# Mutating an antibody Fv against a heme-degrading monooxygenase

The target was the heme-degrading monooxygenase from *Shouchella clausii*: MVIVANKTLIRKGEGHKLVKRFDKIGKIEMQKGFLGLEVLVNAKEKEVDEVTISTRWETKADFHAWTKSEAFREAHSGRNARPDYILGNEIEFYDVEVVRMPIAQAQ

The starting Fv, with its heavy chain (HC) and light chain (LC) each numbered sequentially: VH: QVQLVQSGAEVKKPGASVKVSCKASGYDFTDYRINWVRQAPGQGLEWMGWIDSLIGQTNYAQKVQGRVTMTADTSTSTAYMDLRSLRSDDTAVYYCARRYRLTWRFKLDVWGQGTTVTVSS VL: DIVMTQTPLSLSVTPGQPASISCKSSQSLFKSVLHLFLYWYLQKPGQPPQLLIYKAKKRASGVPDRFSGSGSGTDFTLKISRVEAEDVGIYYCMQSFLDQATFGQGTKVEIK

This is the structural model for those sequences.
């Protein structure tokens, strides 16, 4: 299992625009090996908004296949290819070595 | 091994066009964007733009906007830079360099060997 | 338009001595994150440029640890702790901001 973190730097006060783009189900939910997506907001930066799109995948190959898919191309082409509020991004890959889950507490 | 291999030197007259090729090997061409950077004799580096190898999207430097066309052929893993209406100040070594497609970060980690273009009457 | 200003433009160094190159960005906004888009390149004589440093301070693969980058805001520095003969060439800083790349003028490093 891999986590792909796309840390996006955004013009101050405009981070909500990226959050809103992910506030509905897309074609990524139907992709092979997709395990979930979270939108993370970090208010630590004073000059920019920082929004991270975190996705989980069964394999790194499943992520790369999605990035080459028609669904990905549709979401990133035309007027959505380069939103003017985005200053830049960085993508980091994490191999998930350990997962700990809550124990059922129904006693 | 990861490589970018460029086409050979060219001599052109003012007003002509030049098309430089950049053939990739040893990696998935569609995972990267190809950047073009030129260097006039005795001068520094000048970024010209990039092409997305997968979808064909381009982004050009303002100084060459309107005179440059960048293309990519995924079947041959080859990027092209076509510069039109050549002037004597377009005389330079032209480099291609790759960066990862999914980030706006310009980590140019692999460069071609360069192509010398001479524009003279 | 971002202007990247390098100082000095030329540097003569005795072998084994340190060298330091300064790079300043004209970008007036977003200073706390500019270091994430700051790069150093070396162009050895007759060769294409090669990446030395990215994110202002991270060494690229295969780059010796005598090279170090530092800086924040608009002011950045490349240091060579002990200059060797193979370090001769032109050093460029580059900043890639708002999907545009701008190189500094270059600093020529020579052995004295």
């Amino acid at each position: 299992m891999v986590i792909v973190a796309n840390k996006t730097l955004i013009r101050k006060g405009e981070g909500h625009k990226l959050v809103k783009r992910f506030d509905k189900i897309g074609k990524i939910e139907m992709q092979k090996g997709f395990l979930g997506l979270e939108v993370l907001v970090n208010a630590k930066e004073k000059e920019v908004d920082e929004v991270t799109i975190s996705t989980r995948w069964e394999t790194k190959a499943d992520f790369h296949a999605w990035t080459k898919s028609e669904a990905f191309r549709e979401a990133h082409s035309g007027r959505n290819a380069r939103p003017d509020y985005i200053l830049g991004n960085e993508i980091e890959f994490y191999d998930v070595e350990v997962v700990r889950m809550p124990i059922a507490q129904a006693q | 091994q990861v490589q970018l291999v460029q086409s050979g030197a060219e001599v052109k007259k003012p007003g002509a066009s030049v098309k430089v090729s950049c053939k990739a090997s040893g990696y998935d061409f569609t995972d990267y964007r190809i950047n073009w950077v030129r260097q006039a004799p005795g001068q520094g580096l000048e970024w010209m733009g990039w092409i997305d190898s997968l979808i064909g999207q381009t982004n050009y430097a303002q100084k060459v906007q309107g005179r440059v066309t960048m293309t990519a052929d995924t079947s041959t893993s080859t990027a092209y830079m076509d510069l039109r209406s050549l002037r004597s100040d377009d005389t330079a070594v032209y480099y291609c360099a790759r960066r990862y497609r999914l980030t706006w970060r310009f980590k140019l980690d692999v460069w071609g060997q360069g192509t010398t273009v001479t524009v003279s009457s | 338009d971002i202007v990247m200003t390098q100082t000095p433009l030329s540097l003569s160094v005795t072998p084994g001595q340190p060298a330091s190159i300064s790079c300043k960005s004209s970008q007036s906004l977003f200073k706390s994150v500019l270091h994430l888009f700051l790069y150093w390149y070396l162009q050895k004589p007759g060769q294409p440029p090669q990446l030395l440093i990215y994110k202002a301070k991270k060494r690229a693969s295969g780059v010796p640890d005598r090279f170090s980058g530092s800086g924040s805001g608009t002011d950045f520095t490349l240091k060579i702790s002990r200059v060797e003969a193979e370090d001769v060439g032109i050093y460029y800083c580059m900043q890639s901001f708002l999907d545009q790349a701008t190189f500094g003028q270059g600093t020529k490093v020579e052995i004295k």

Every structure and binding effect described here came from computation rather than measurement.

## LC Lys31 to Tyr

The variant with LC Lys31 to Tyr behaved as a weaker binder than the starting design in the predictions. The mutation replaced a flexible, positive side chain in CDR-L1 with an aromatic one. Neither version could be placed reliably on the target, so no contacts explained the decline.

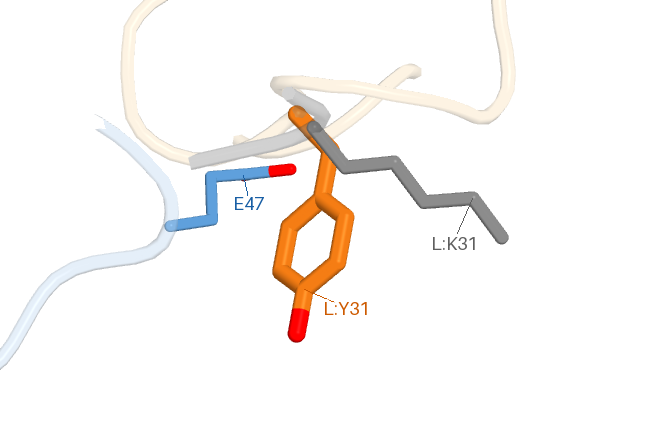
LC Lys31 to Tyr, with the old side chain in gray, the new one in orange and target Glu47 in blue. The close-ups each come from a single predicted structure, whose polar contacts are dashed; the description keeps to bonds found in a majority of the models.

## HC Thr30 to Glu and HC Arg101 to Asp

When HC Thr30 to Glu and HC Arg101 to Asp were made together, predicted binding went down. Both CDR-H1 and CDR-H3 became more negative, but without a dependable pose, the loss could not be traced to charge or to either site.

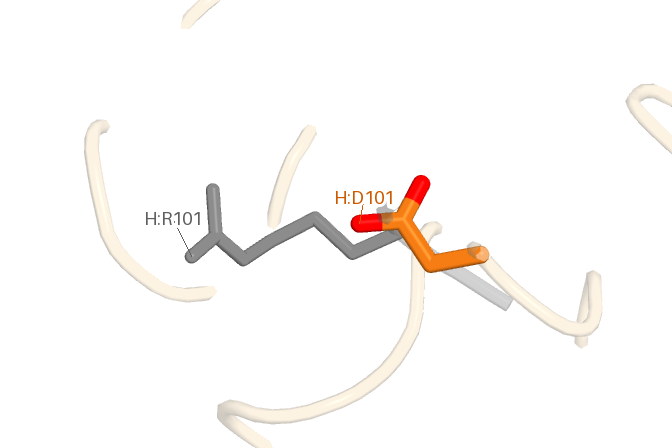
HC Arg101 to Asp, with the old binder laid onto the new pose and no target residue close enough to draw.

## LC Lys55 to Ala and LC Phe97 to Met

Introduced together, LC Lys55 to Ala and LC Phe97 to Met left the computed affinity about the same. Removing a charge from CDR-L2 and a ring from CDR-L3 did not settle the binding mode, and the starting sequence remained the working design.

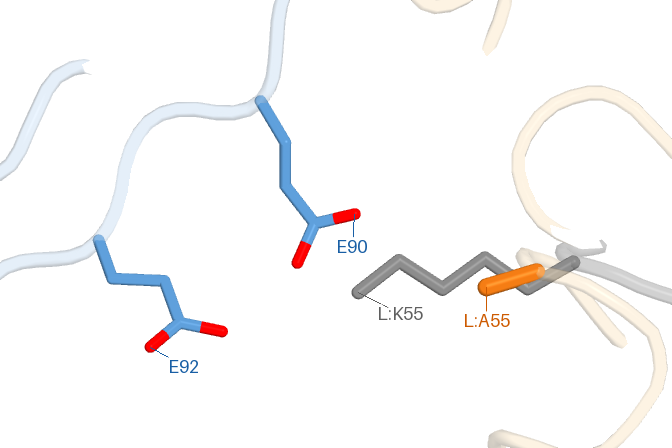
LC Lys55 to Ala, shown with target Glu90 and Glu92.

## LC Val33 to Leu and LC Lys55 to Leu

With the working design as the baseline, LC Val33 to Leu plus LC Lys55 to Leu lowered predicted affinity. The leucines added hydrophobic surface to CDR-L1 and CDR-L2, but there was no trustworthy pose to show whether it met the target.

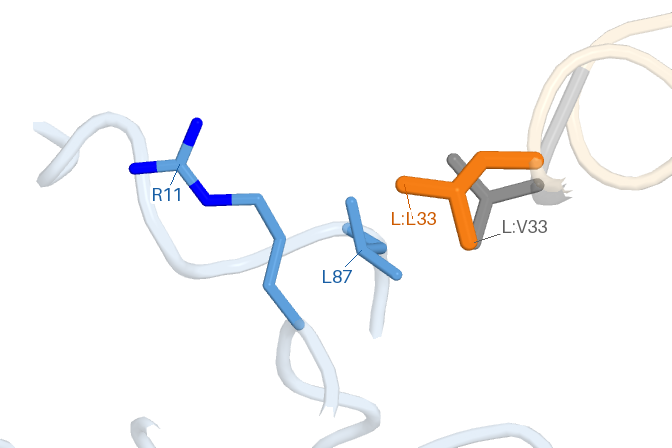
LC Val33 to Leu with target Arg11 and Leu87, the old binder laid onto the new pose.

## HC Tyr100 to Arg

Carrying HC Tyr100 to Arg, the Fv was predicted to bind worse than the working design. This single mutation suggested that the CDR-H3 position suited tyrosine better than a long cation, although the docking was too uncertain to say why.

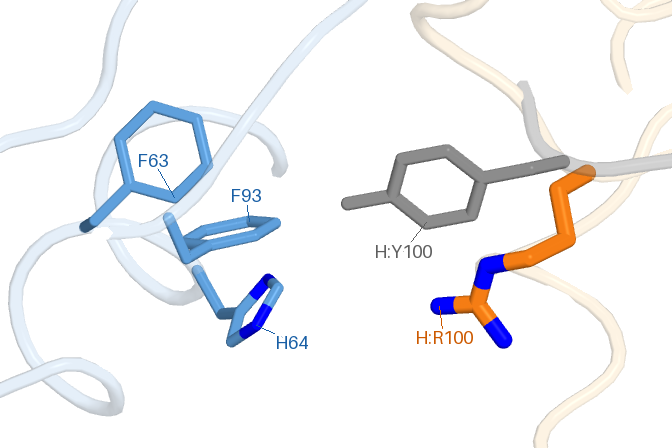
HC Tyr100 to Arg, shown with target Phe63, His64 and Phe93.

## HC Asp28 to Trp and HC Gln57 to Met

The variant combining HC Asp28 to Trp and HC Gln57 to Met was modelled as a poorer binder. Polar side chains in CDR-H1 and CDR-H2 gave way to greasier ones. The pose stayed unresolved, and the two effects could not be separated.

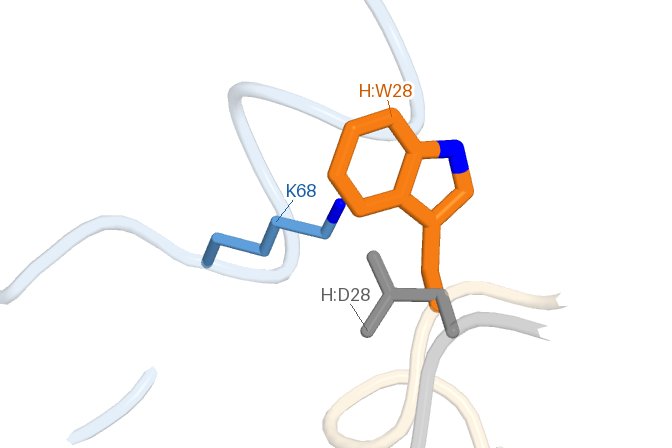
HC Asp28 to Trp, shown with target Lys68.

## HC Ile55 to Leu and HC Tyr100 to Phe

With HC Ile55 to Leu and HC Tyr100 to Phe in place, computed binding went down. Both mutations were conservative, moving a branch point in CDR-H2 and deleting a hydroxyl in CDR-H3. Again, no reliable contacts were available to explain the result.

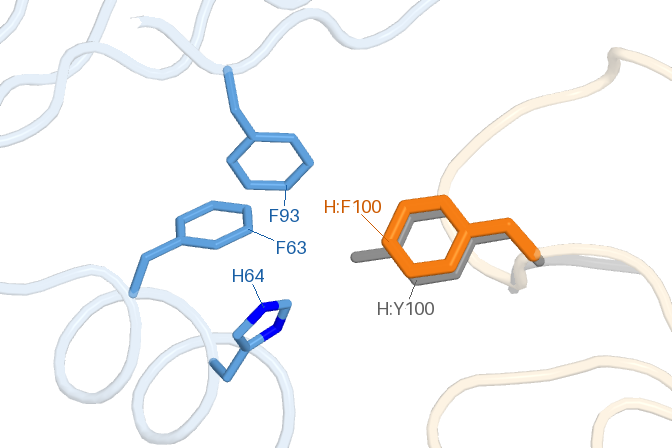
HC Tyr100 to Phe, shown with target Phe63, His64 and Phe93.

## HC Trp104 to Met

Introduced into CDR-H3, HC Trp104 to Met improved the predicted affinity, and for the first time the Fv took up a well-defined pose. HC Met104 rested against target Arg82, Leu87 and Gly88, while its backbone hydrogen-bonded to target Asn89.

A plausible reading is that the rigid indole had kept the loop away from this target strand, whereas slimmer methionine let the backbone approach. This variant became the working design.

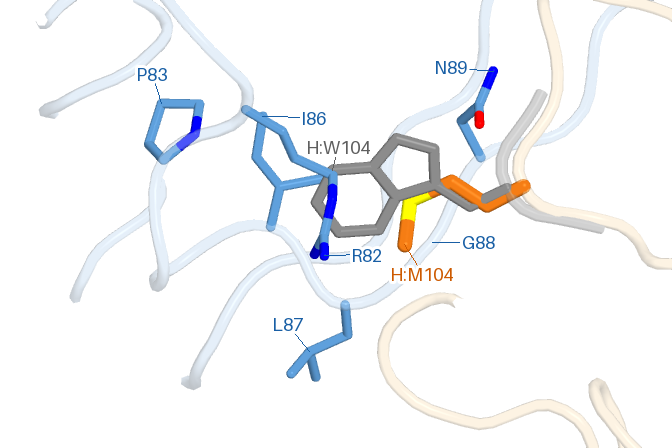
HC Trp104 to Met, shown with target Arg82, Pro83, Ile86, Leu87, Gly88 and Asn89.

## LC Val33 to Tyr

Against the new working design, LC Val33 to Tyr lowered predicted affinity. The CDR-L1 valine had made a hydrophobic contact with target Val48, and with tyrosine the pose became uncertain. The ring may have been too large for the space, consistent with the earlier decline in the pair that put leucine here.

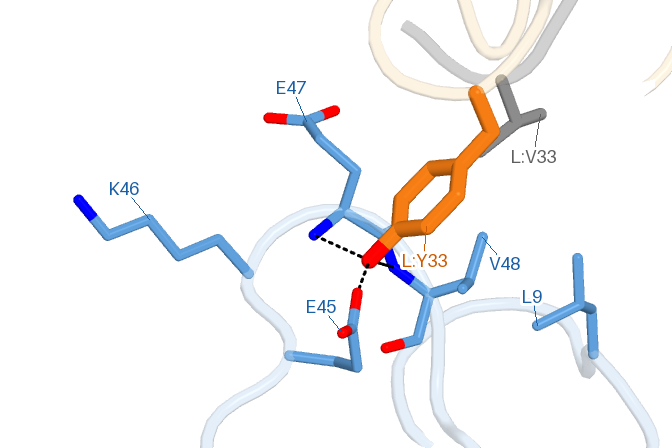
LC Val33 to Tyr, shown with target Leu9, Glu45, Lys46, Glu47 and Val48.

## HC Asp28 to Gln and HC Arg105 to Lys

Carrying HC Asp28 to Gln and HC Arg105 to Lys, the Fv was expected to bind far worse than the working design. HC Asp28 had formed a salt bridge with target Lys68, as had HC Arg105 with target Glu90. Glutamine dropped the negative charge, while lysine kept the positive one in a different shape. Either could have contributed, and no dependable pose remained.

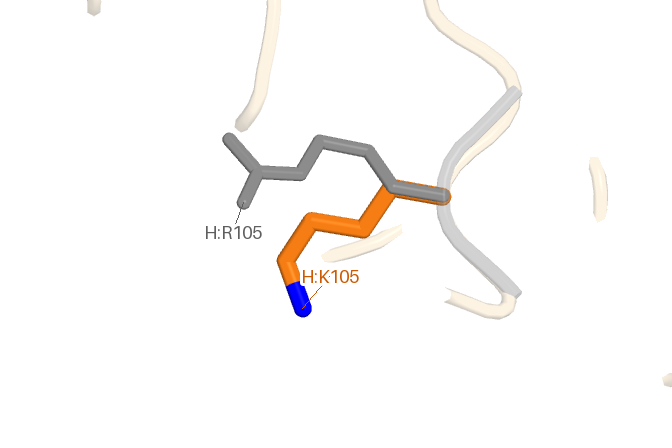
HC Arg105 to Lys, with the old binder laid onto the new pose and no target residue within drawing range.

## HC Tyr100 to Leu and LC Ser32 to His

The variant with HC Tyr100 to Leu and LC Ser32 to His behaved as a much weaker binder in the predictions. HC Tyr100 had hydrogen-bonded to target His64, and LC Ser32 to target Glu47. Leucine's side chain cannot form such a bond, and histidine needs more room than serine, so either might explain why the pose lost definition.

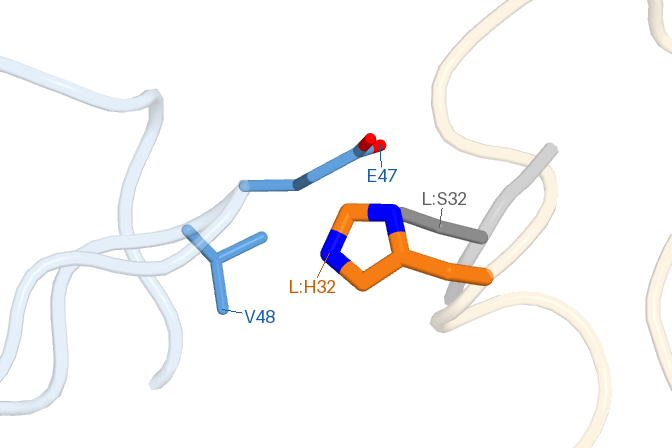
LC Ser32 to His, shown with target Glu47 and Val48.

## HC Met104 to Thr and LC Leu98 to Arg

When HC Met104 to Thr and LC Leu98 to Arg were made together, predicted binding went up. HC Thr104 gave up methionine's packing against target Arg82 and Leu87 but stayed against Gly88. It also engaged target Asn89 more fully, adding hydrogen bonds to that residue's main chain through its own backbone and hydroxyl.

In CDR-L3, LC Leu98 had only grazed target Arg82 and Leu87. The arginine packed against target Leu87, paired backbones with it and hydrogen-bonded to the main chain of target Asp84, though it also approached the positive target Arg11. Elsewhere, HC Tyr100 lost its bond to target His64.

The added backbone bonding may have outweighed these costs, but neither mutation could be credited alone. Both entered the working design.

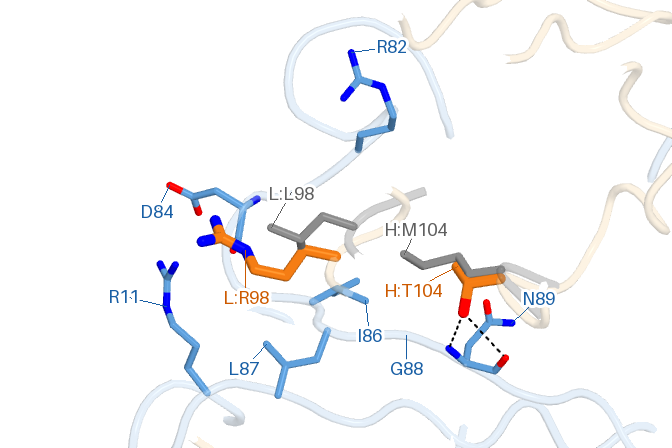
HC Met104 to Thr and LC Leu98 to Arg, shown with target Arg11, Arg82, Asp84, Leu87, Gly88 and Asn89.

## LC Phe37 to Trp

Introduced into CDR-L1, LC Phe37 to Trp roughly conserved the modelled affinity. Both rings touched target Leu9 and Gly88, and tryptophan traded target Leu87 for Asn89. HC Gln57 and HC Thr58 picked up contacts with target Arg82, and HC Tyr100 regained its bond to target His64. Meanwhile, LC Arg98 moved clear of target Arg11 but lost its backbone pairing with Leu87. These changes apparently balanced out, and phenylalanine was kept.

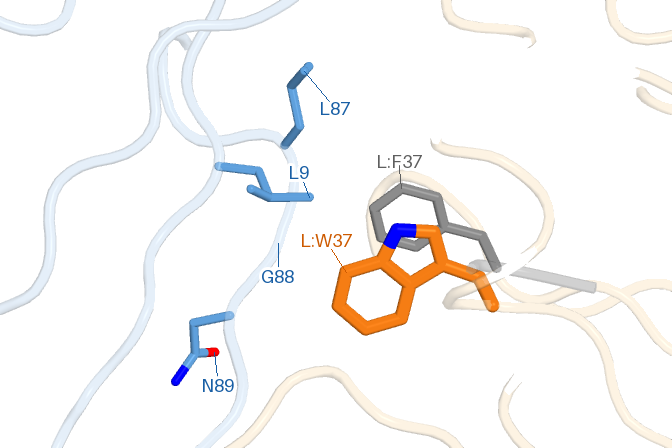
LC Phe37 to Trp, shown with target Leu9, Leu87, Gly88 and Asn89.

## HC Gln57 to Leu

Relative to the working design, HC Gln57 to Leu sharply lowered predicted affinity, and the Fv could no longer be placed with confidence. The CDR-H2 glutamine had merely brushed target Ala81 and Arg82, so its contacts did not explain such a large effect.

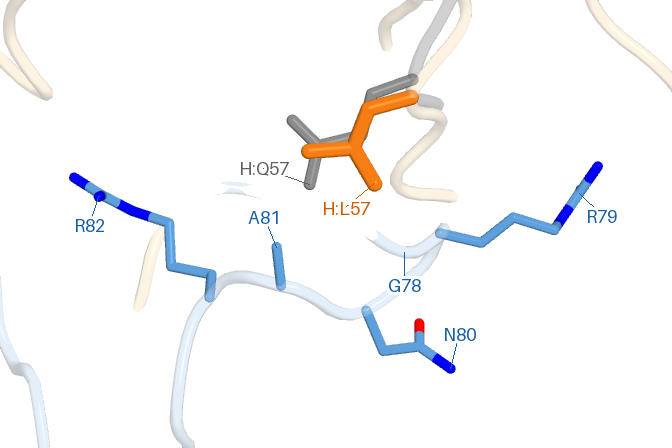
HC Gln57 to Leu, shown with target Gly78, Arg79, Asn80, Ala81 and Arg82.

## HC Thr103 to Glu

Carrying HC Thr103 to Glu, the Fv was predicted to bind far better than the working design. The CDR-H3 threonine had hydrogen-bonded to the backbone of target Asn89. The longer glutamate lay along target Asn89 and Glu90 and bonded to the backbone of Ile91. A carboxylate is a good acceptor for a main-chain NH, which may explain why it suited this strand despite the acidic neighbor.

The pose also shifted. HC Asp31 gained packing against target His64, while HC Tyr100 bonded to that histidine and packed against target Ile91. In exchange, HC Ile55 lost its contact with target Arg73, HC Arg101 with target Thr67, and HC Leu102 with target Ile91. The benefit may have come partly from this reseating, and the glutamate was carried forward.

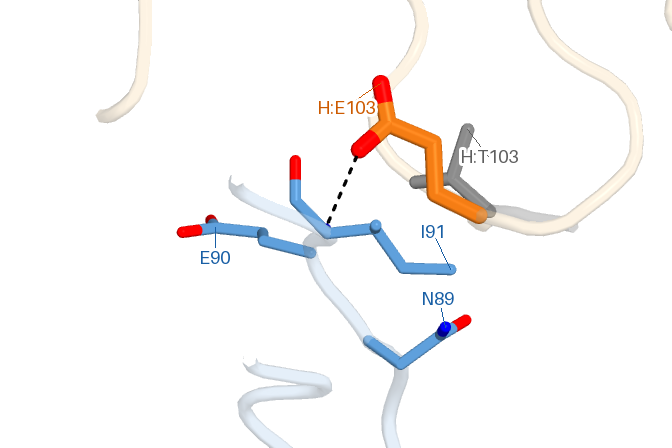
HC Thr103 to Glu, shown with target Asn89, Glu90 and Ile91.

## HC Arg105 to Lys

The variant with HC Arg105 to Lys alone was modelled as a severely compromised binder. Arginine had worked along the target strand, pairing backbones with Asn89, packing against Glu90, hydrogen-bonding to the Ile91 main chain and forming a salt bridge with Glu92. Lysine kept only a glancing contact with target Asn89.

Nearby HC Arg101 and HC Leu102 gained contacts, while HC Asp31, HC Tyr100 and LC Leu36 lost packing. Positive charge alone seemed insufficient here, probably because the site relied on the reach and multiple hydrogen-bond donors of the guanidinium group.

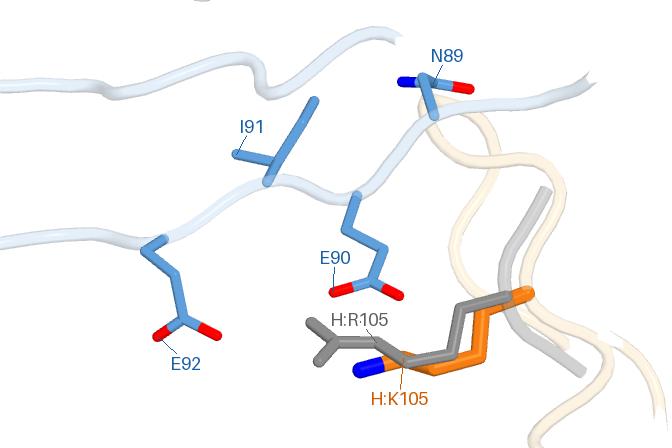
HC Arg105 to Lys, shown with target Asn89, Glu90, Ile91 and Glu92.

## HC Thr30 to Asp

When HC Thr30 to Asp was made, predicted binding stayed about level. Threonine had hydrogen-bonded to target Lys68, whereas aspartate simply packed against it, and the salt bridge from HC Asp28 to that lysine disappeared. HC Ile55, Arg101 and Leu102 gained contacts as HC Asp31 and Tyr100 lost some. Another acid apparently added little to an already acidic CDR-H1, and threonine stayed.

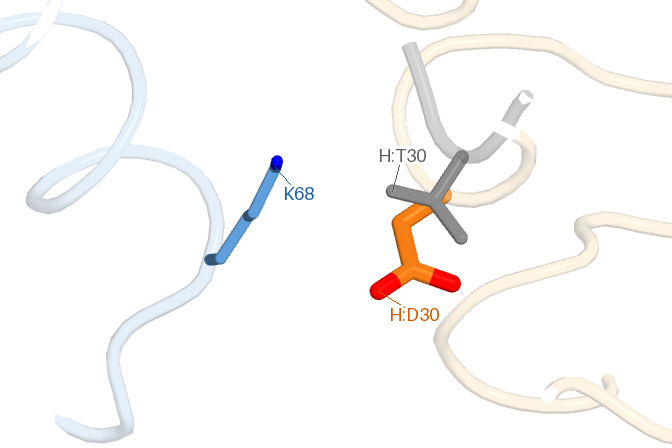
HC Thr30 to Asp, shown with target Lys68.

## HC Glu103 to Lys

Introduced into the working design, HC Glu103 to Lys greatly reduced the computed affinity and left no reliable pose. Lysine might have looked attractive beside target Glu90, but its ammonium group cannot accept a hydrogen bond. It probably could not replace glutamate's link to the backbone of target Ile91.

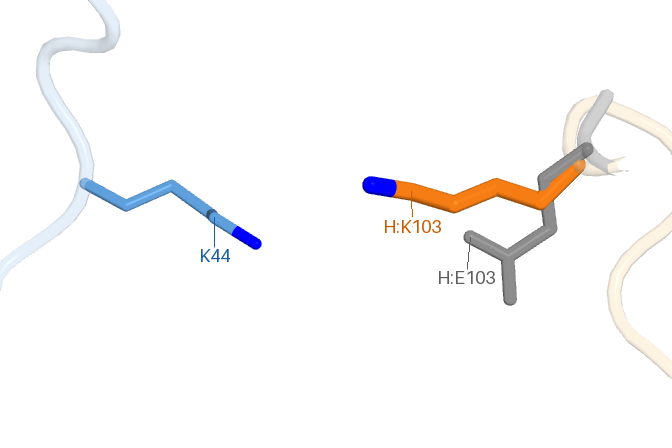
HC Glu103 to Lys with target Lys44, the old binder laid onto the new pose.

## HC Glu103 to Tyr

With the working design as the baseline, HC Glu103 to Tyr steeply lowered predicted affinity. Glutamate's fit along target Asn89, Glu90 and Ile91 gave way to an uncertain pose. Taken with threonine and lysine, this suggested that the position favored a strong hydrogen-bond acceptor on a slender, flexible arm.

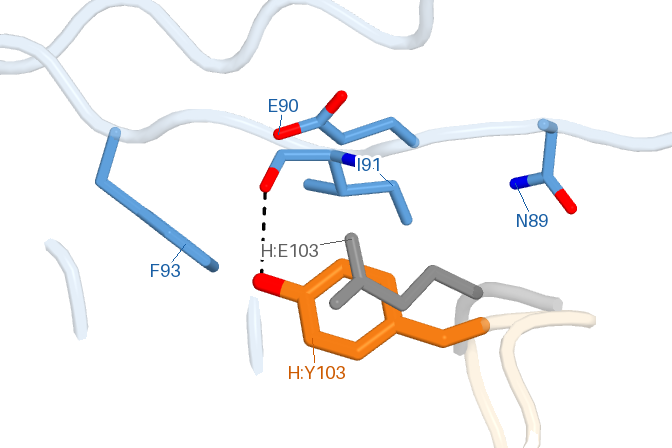
HC Glu103 to Tyr, shown with target Asn89, Glu90, Ile91 and Phe93.

## The final design

The best design carried HC Thr103 to Glu, HC Trp104 to Thr (by way of Met) and LC Leu98 to Arg. It had a confidently modelled interface and was predicted to bind far better than the starting Fv.

Its sequence: VH: QVQLVQSGAEVKKPGASVKVSCKASGYDFTDYRINWVRQAPGQGLEWMGWIDSLIGQTNYAQKVQGRVTMTADTSTSTAYMDLRSLRSDDTAVYYCARRYRLETRFKLDVWGQGTTVTVSS VL: DIVMTQTPLSLSVTPGQPASISCKSSQSLFKSVLHLFLYWYLQKPGQPPQLLIYKAKKRASGVPDRFSGSGSGTDFTLKISRVEAEDVGIYYCMQSFRDQATFGQGTKVEIK

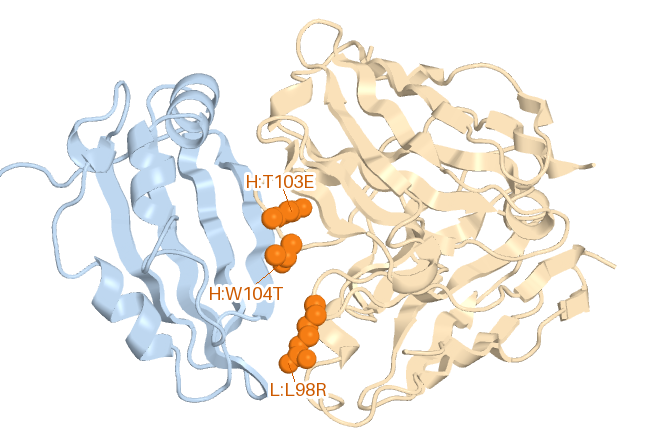
The whole final complex, with the target in pale blue, the binder in pale orange and side chains that differ from the start as orange spheres.

## What this target wants from a binder

Above all, the predictions favored a CDR-H3 that hydrogen-bonded to the target's backbone at Asn89 and Ile91. That meant glutamate at HC 103, something smaller than tryptophan at HC 104, and arginine at HC 105, which also reached target Glu92. Next door, HC Leu102 supplied hydrophobic packing against target Phe63 and Thr67, while HC Tyr100 offered a ring to target Ile91 and Phe93 and a hydrogen bond to His64.

On the target's helix, the favored design surrounded Lys68 with acidic and polar partners, HC Asp28, Thr30 and Asp31, with HC Leu54 packed alongside. On the light chain, LC His35 bonded to target Glu47, LC Leu36 and Phe37 covered target Val48 and Leu87 respectively, and LC Lys55 paired with target Glu90 despite the nearby target Lys7. The case for LC Arg98 was less clear, since it was never tested alone and was not among the final contacts.

The predictions argued against lysine or tyrosine at HC 103, lysine at HC 105, arginine at HC 100, leucine at HC 57 and tyrosine at LC 33. Extra bulk at LC 37 and extra negative charge at HC 30 brought no clear gain. Along the target strand, they favored side chains with suitable reach and hydrogen-bonding groups over those that merely offered a complementary charge.